# Mutating a nanobody against Sphingopyxis L-rhamnose mutarotase

The target, L-rhamnose mutarotase from Sphingopyxis: MRARAVYLLDLRDADLAQEYADWHRPGRVPPAVLSDIRTAGIVGMEIFHSGNRLAMVVETREDGNLNCLRPGPETRAWEACMDAYQQPLSGAPMAVKWQPTNCIFNLSDHEN

The starting nanobody, numbered sequentially like the target: EVQLVESGGGLVQAGGSLRLSCVASGITVLDQIMAWYRQPPGNERDWVATIARRVTTYADSVKGRFTVSRDNAKNTLYLQMNSLEPEDTATYYCWDFQRNIWGQGTLVTVSS

Here is the predicted structure of the unmutated complex.
Amino acid sequence: MRARAVYLLDLRDADLAQEYADWHRPGRVPPAVLSDIRTAGIVGMEIFHSGNRLAMVVETREDGNLNCLRPGPETRAWEACMDAYQQPLSGAPMAVKWQPTNCIFNLSDHEN
Amino acid sequence: EVQLVESGGGLVQAGGSLRLSCVASGITVLDQIMAWYRQPPGNERDWVATIARRVTTYADSVKGRFTVSRDNAKNTLYLQMNSLEPEDTATYYCWDFQRNIWGQGTLVTVSS
Repeated sequence: MRARAVYLLDLRDADLAQEYADWHRPGRVPPAVLSDIRTAGIVGMEIFHSGNRLAMVVETREDGNLNCLRPGPETRAWEACMDAYQQPLSGAPMAVKWQPTNCIFNLSDHEN
Repeated sequence: EVQLVESGGGLVQAGGSLRLSCVASGITVLDQIMAWYRQPPGNERDWVATIARRVTTYADSVKGRFTVSRDNAKNTLYLQMNSLEPEDTATYYCWDFQRNIWGQGTLVTVSS
């Protein structure tokens, strides 16, 4: 059984989008970062952008979520580097980077 | 084979300047997230600076004094260190985030 969540974040400027995306291509993310993500019970993770807006889709086992992520030193260094590309959404609470969202429609709720 | 070779260390007076170099082979530094770390005598390695294409970040202790840069034609990473203090005495290393590869280090000694 997998749970799905969607999070939002902005890039500081839309012209950083290609650079940001390139760092996430296969082989570019350090193995220790990928290991930390998997250890948190994350079984799927995709990041999309339109202009400067990022949307991250996360799939977890029932016992996992982003709050279970316990970053090691490599993941902390990676996140510090990514922070230079990113900014919180306008009006986001202090200390919240990836803003959680509410699912307001699921077709499966209407067909079964 | 991937190699990183640091050079440019030496003895310098407090208030002085020094430029370190890290020559890479087997990778293209533009295509990597590269960092400088330092290890003061008897201490752990501390992060100094990171460069990811156009984006640079610095430890608070070196902001405004140190500048990381890159020469793509020479496949070389630089660390310009100004206003040096005795607390900057350390062996300085360059590091490739994605490959987890370190150079051999170059010693910087800052005398009073």

All structures and binding effects described here were predicted by computation, not measured in a laboratory.

## Round 1: I33Y + R54E

The binder's I33, in CDR1, rested against target W23, W78 and C81. Its R54, in CDR2, formed a salt bridge with target E19 and a hydrogen bond to the D15 backbone. In this binder, I33Y + R54E sharply reduced predicted binding. No reliable complex emerged. Tyrosine may have crowded the tryptophans, or glutamate may have repelled E19.

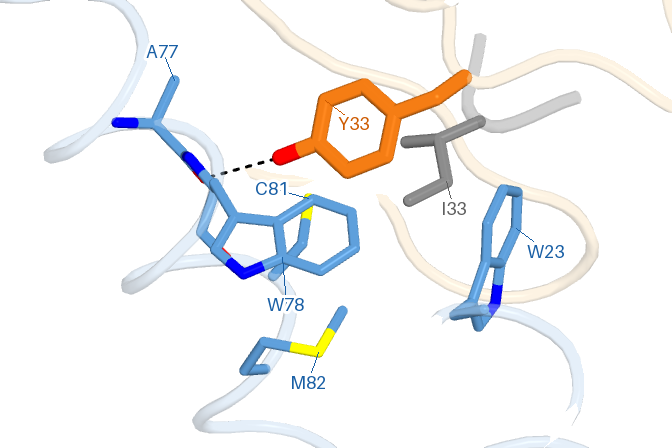
I33Y beside target W23, A77, W78, C81 and M82, with the old side chain gray, the new one orange and target residues blue. Only one of the repeated predictions is pictured each time, with dashes for its possible hydrogen bonds; the text follows the consensus of the predictions, so the two can differ.

## Round 2: T57I

T57, in the binder's CDR2, lay against target A84. The binder bearing T57I was predicted to underperform the incumbent, still the starting design, by a wide margin. Its placement was uncertain, leaving no contacts to explain the loss.

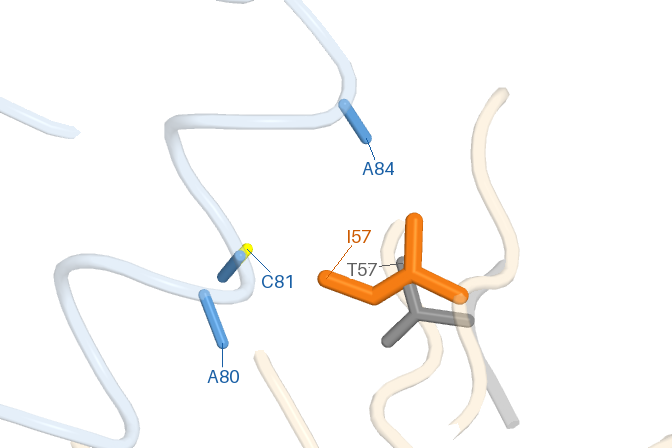
T57I with target A80, C81 and A84.

## Round 3: A52T + F97H

The binder's A52 touched target W23 and hydrogen-bonded through its backbone to Y85, while F97, in CDR3, met target A77 and W78. Here A52T + F97H greatly lowered predicted binding. The variant found no dependable orientation. Both mutations brought polar groups to largely nonpolar contacts, and either could have been responsible.

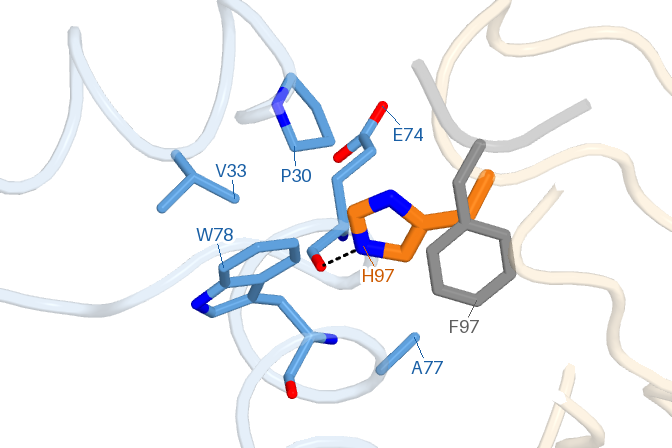
F97H among target P30, V33, E74, A77 and W78.

## Round 4: R54K

This mutation kept the positive charge with which binder R54 paired with target E19, beside its bond to the D15 backbone. Predicted binding after R54K was stronger, and the variant became the incumbent. Lysine retained the D15 bond, lay along L16 and E19, and bonded to E19 through its own backbone. The salt bridge disappeared, suggesting that fit mattered more here than charge pairing.

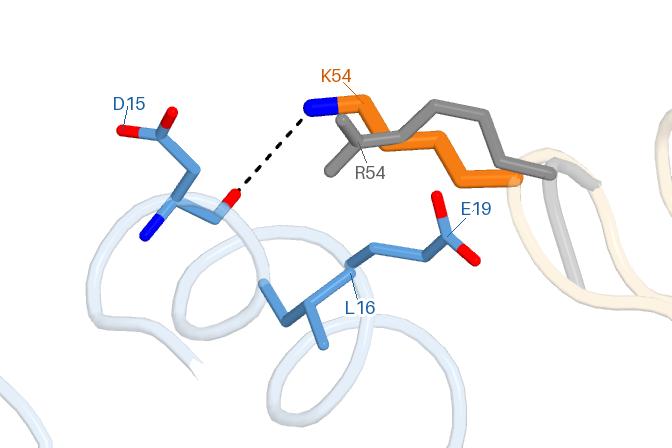
R54K with target D15, L16 and E19.

## Round 5: D31T

D31, in the binder's CDR1, only grazed target W23 and R28. Predicted affinity for the D31T variant went down. Threonine made the same faint contacts, so these did not explain the decline, although aspartate may have offered a longer-range attraction to R28.

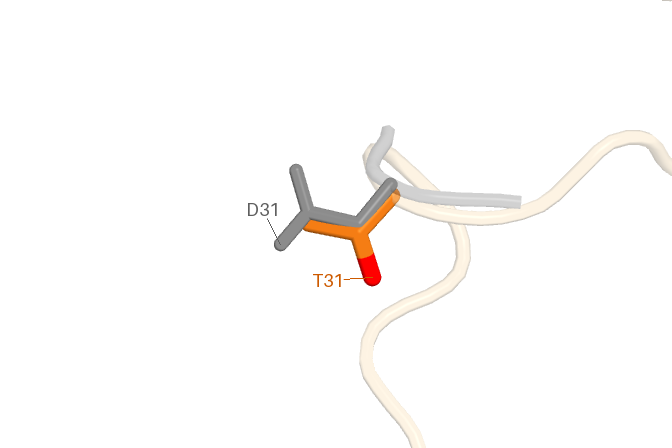
D31T, with no target residue near enough to be drawn.

## Round 6: I33F

An aromatic ring replaced binder I33 against target W23, W78 and C81. According to the prediction, the I33F variant bound far worse than the incumbent. Phenylalanine kept those neighbors and reached M82, but the incumbent's salt bridge between binder R53 and target D22 was lost. The larger ring may have shifted the binder, at a cost that extra contact could not repay.

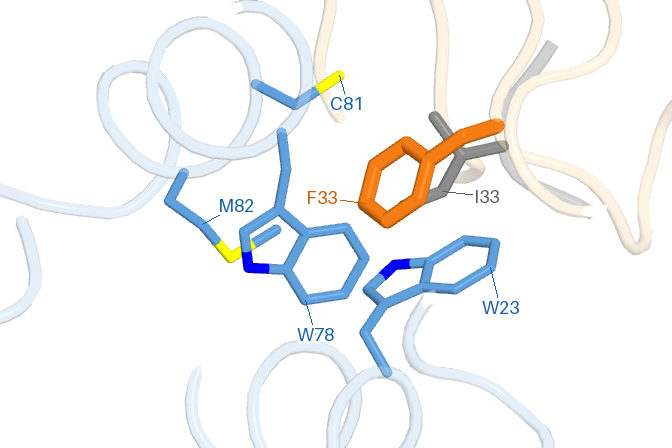
I33F against target W23, W78, C81 and M82.

## Round 7: R53Y

The binder's R53, in CDR2, lay across target E19 and W23 and paired with D22, though close to the like-charged R28. In this binder, R53Y reduced predicted binding severely. Tyrosine still touched E19 and W23 but could not form the salt bridge. Binder K54 exchanged its hydrogen bonds to D15 and E19 for a salt bridge with E19, and binder D31 and F97 gained contacts. These gains apparently could not replace the D22 pairing and the hydrogen bonds.

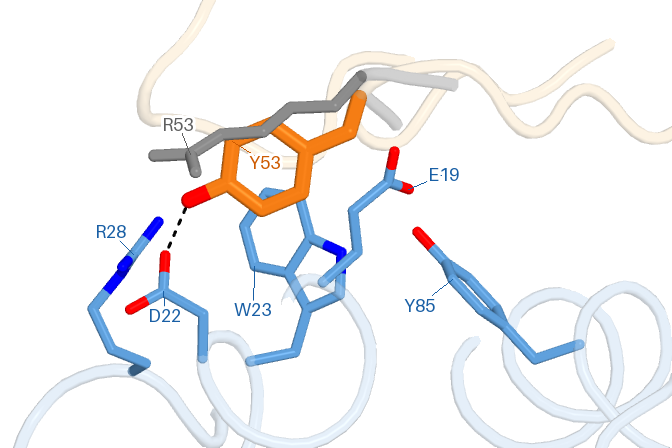
R53Y with target E19, D22, W23, R28 and Y85.

## Round 8: V55A

V55, in the binder's CDR2, sat against target A84 and Y85. The binder bearing V55A fell far below the incumbent in predicted binding. Alanine kept only Y85, and binder K54 lost its bond to target D15, although binder W47 now met target A80. A methyl group was probably too small to support this part of the loop.

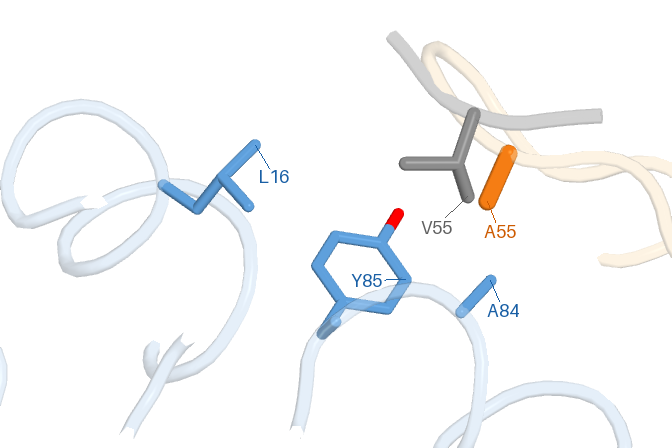
V55A near target L16, A84 and Y85.

## Round 9: V55I

The same binder valine, adjoining target A84 and Y85, was lengthened by one carbon. Here V55I raised predicted binding and was carried forward with K54. Isoleucine kept Y85 and touched L16 in place of A84. Taken with the alanine result, this suggested that the site rewarded nonpolar bulk.

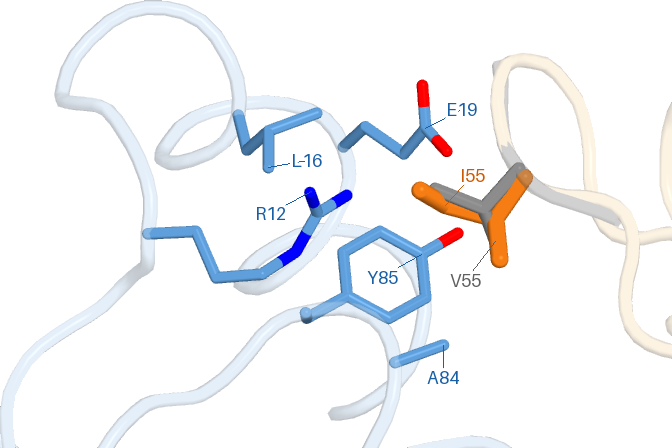
V55I among target R12, L16, E19, A84 and Y85.

## Round 10: I33Y + R53F

Aromatic residues replaced binder I33, which met target W23, W78 and C81, and binder R53, which met E19, W23 and D22. Predicted binding after I33Y + R53F was much weaker. The binder could not be placed with confidence. The effects were inseparable, but an aromatic residue at either position alone had already proved costly.

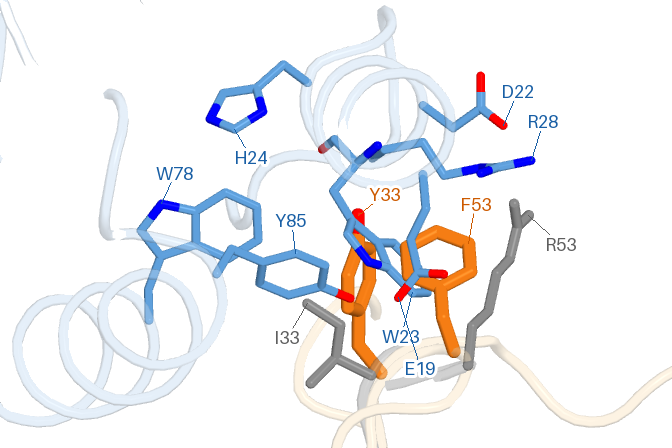
I33Y + R53F, overlaid on the incumbent's pose, with target E19, D22, W23, H24, R28, W78 and Y85.

## Round 11: D31S + I33D

Binder D31 brushed target W23 and R28, whereas I33 sat against W23, W78 and C81. Predicted affinity for the D31S + I33D variant dropped steeply. No trustworthy binding geometry was found. Burying a carboxylate among nonpolar side chains was a likely penalty, though the loss of D31 may have contributed.

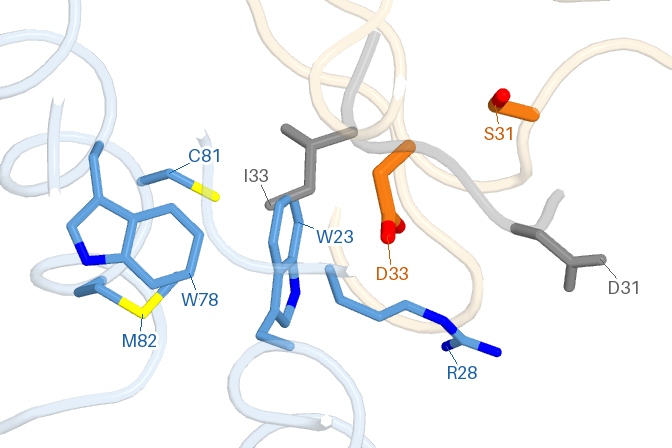
D31S + I33D with target W23, R28, W78, C81 and M82.

## Round 12: D31H + K54Y

Binder D31 lay at the fringe of target W23 and R28, and K54 engaged D15, L16 and E19. According to the prediction, the D31H + K54Y variant bound much worse than the incumbent. The modelled complex was too uncertain to show which mutation mattered, although either rigid ring might have fitted poorly.

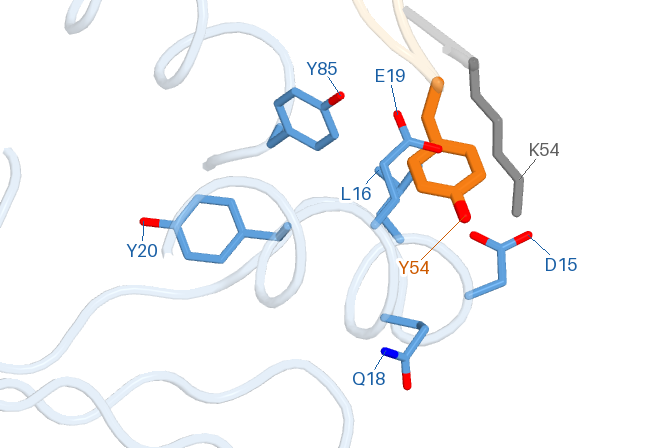
K54Y, overlaid on the incumbent's pose, with target D15, L16, Q18, E19, Y20 and Y85.

## Round 13: K54S + F97L

The binder's K54 touched target L16 and hydrogen-bonded to D15 and E19, while its F97 contacted A77, W78 and C81. In this binder, K54S + F97L boosted predicted binding, and both mutations joined I55 in the incumbent.

Serine gave up D15 and L16 but bonded to E19 through both side chain and backbone. Leucine kept A77 and W78 and traded C81 for P30 and E74. Binder Q98 also reached target P30, while binder T50 and A52 lost packing against C81 and Y85, respectively. A short hydrogen-bond donor may have suited E19, and a branched aliphatic chain the surface near P30, but neither mutation was tested alone.

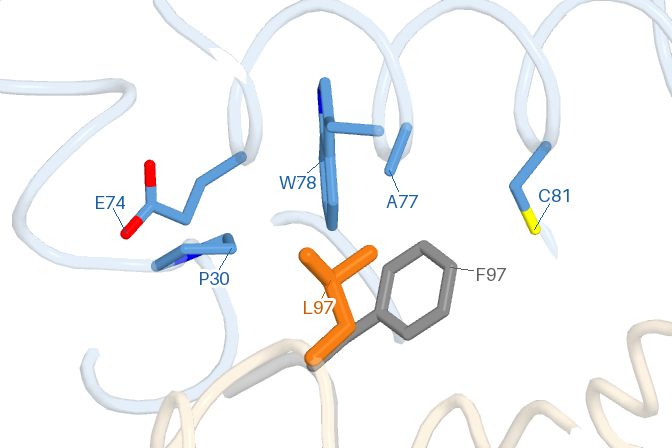
F97L with target P30, E74, A77, W78 and C81.

## Round 14: L30F + T50V

Binder L30, in CDR1, and T50, in CDR2, made only glancing contact with target W23 and C81, respectively. The binder bearing L30F + T50V was predicted to perform about like the incumbent, which was retained. Valine settled against C81, but phenylalanine found no lasting partner. Binder D31 bonded to the target's R28 backbone, and binder D46 and W47 engaged target R76. These additions may have been too peripheral to matter, or the mutations may have offset each other.

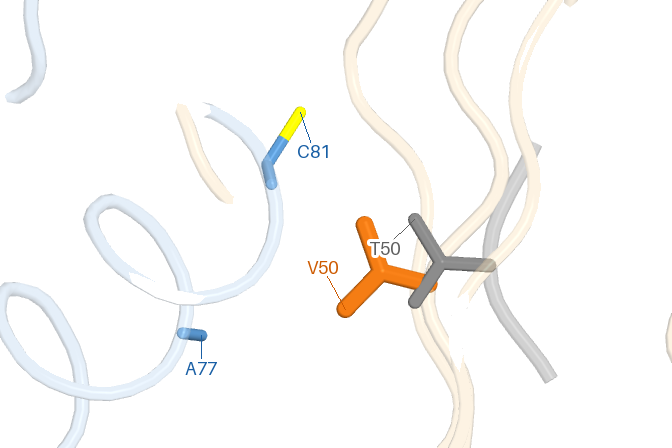
T50V beside target A77 and C81.

## Round 15: I33T

Threonine, also β-branched but smaller and polar, replaced binder I33 against target W23, W78 and C81. Here I33T lowered predicted binding drastically. No credible complex formed, suggesting that branching was insufficient without isoleucine's nonpolar volume.

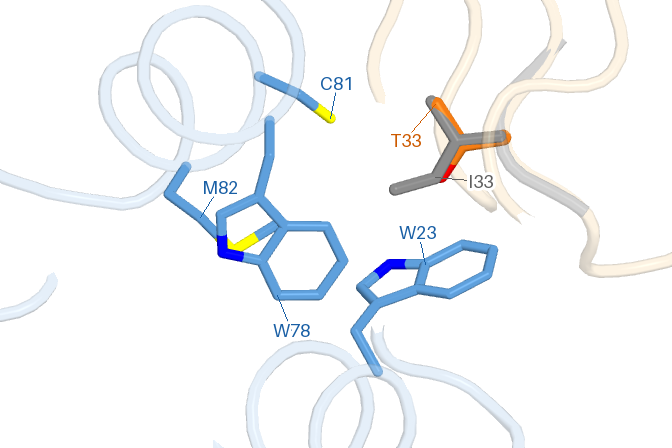
I33T, overlaid on the incumbent's pose, with target W23, W78, C81 and M82.

## Round 16: I33L + L97M

Binder I33 met target W23, W78 and C81, and binder L97 met P30, E74, A77 and W78. Predicted binding after I33L + L97M was far weaker. L33 kept the same neighbors, while M97 lost E74. Binder D31 and T50 gained contacts, but A52 lost its bond to target Y85, R53 left W23, and N100 no longer lay against E74. Shape therefore seemed to matter even among nonpolar residues, though neither mutation could be singled out.

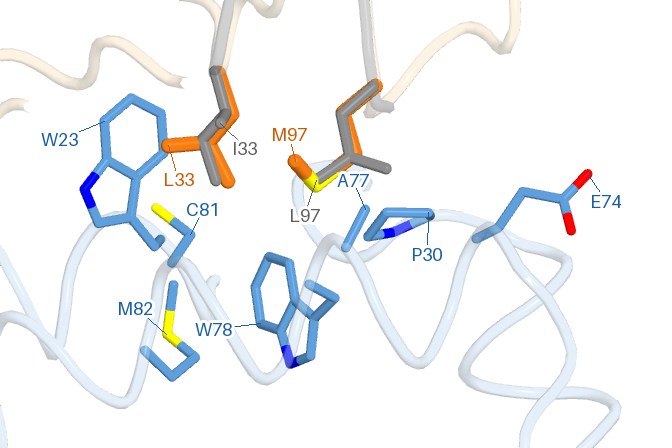
I33L + L97M with target W23, P30, E74, A77, W78, C81 and M82.

## Round 17: L30Y + L97P

Binder L30 skimmed target W23, while L97 spanned P30, E74, A77 and W78. Predicted affinity for the L30Y + L97P variant went down sharply. Tyrosine made no stable contact and proline merely grazed P30, despite small gains at binder D31, T50 and I55. Lost packing at position 97 was the likelier cause, perhaps compounded by proline's constraint on the backbone.

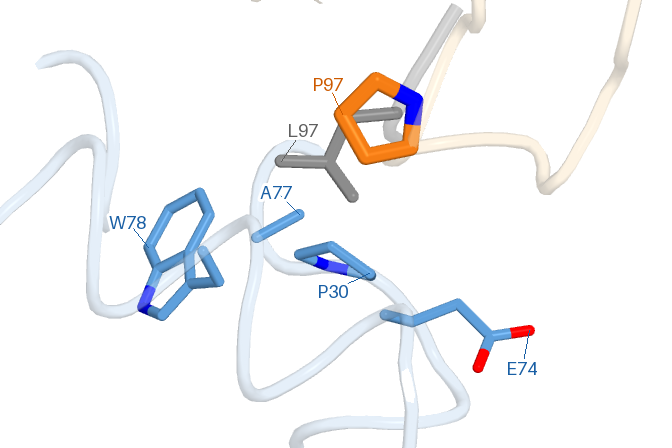
L97P with target P30, E74, A77 and W78.

## The resulting design

The best design came from round 13 and differed from the start by R54S + V55I + F97L. It was predicted to bind far better than the starting nanobody, through a confidently modelled interface.

Its sequence: EVQLVESGGGLVQAGGSLRLSCVASGITVLDQIMAWYRQPPGNERDWVATIARSITTYADSVKGRFTVSRDNAKNTLYLQMNSLEPEDTATYYCWDLQRNIWGQGTLVTVSS

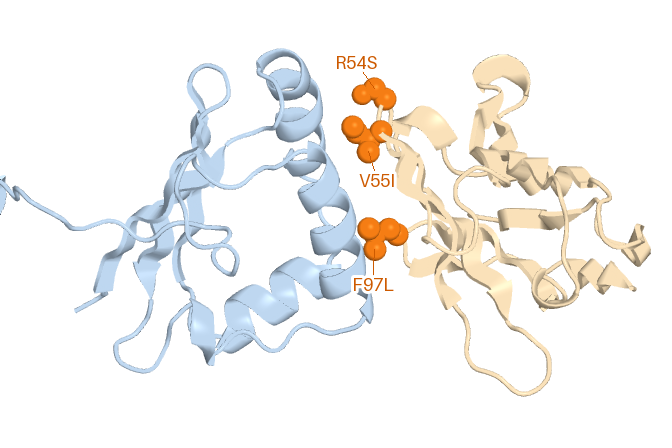
The whole final complex, with the target pale blue, the binder pale orange and side chains that differ from the start as orange spheres.

## What the target wants from a binder

The predictions favored a close nonpolar fit to target W23, W78 and C81, supplied by isoleucine at binder position 33. Every variant that replaced it fared much worse, including the single mutations to phenylalanine and threonine. Branched aliphatic residues also suited position 55, where isoleucine met target Y85, and position 97, where leucine covered P30, E74, A77 and W78.

Around this core, the predictions favored arginine at 53 for its salt bridge with target D22, and a hydrogen-bonding residue at 54 facing E19. Positive charge was unnecessary at 54, although serine's advantage was seen only together with L97. Binder A52 bonded to target Y85, Q98 to the R28 backbone and N100 to E74, while W95 lay against E74 and A77. None of these four was varied alone.

The predictions argued against aromatic or polar residues at 33, removing the charge at 53, shrinking 55, and the mutations D31T and T57I. Histidine, methionine and proline at 97, and glutamate and tyrosine at 54, appeared only in poorly performing pairs and remain suspect. Added contacts at the rim brought no predicted advantage over keeping the core and its surrounding polar bonds intact.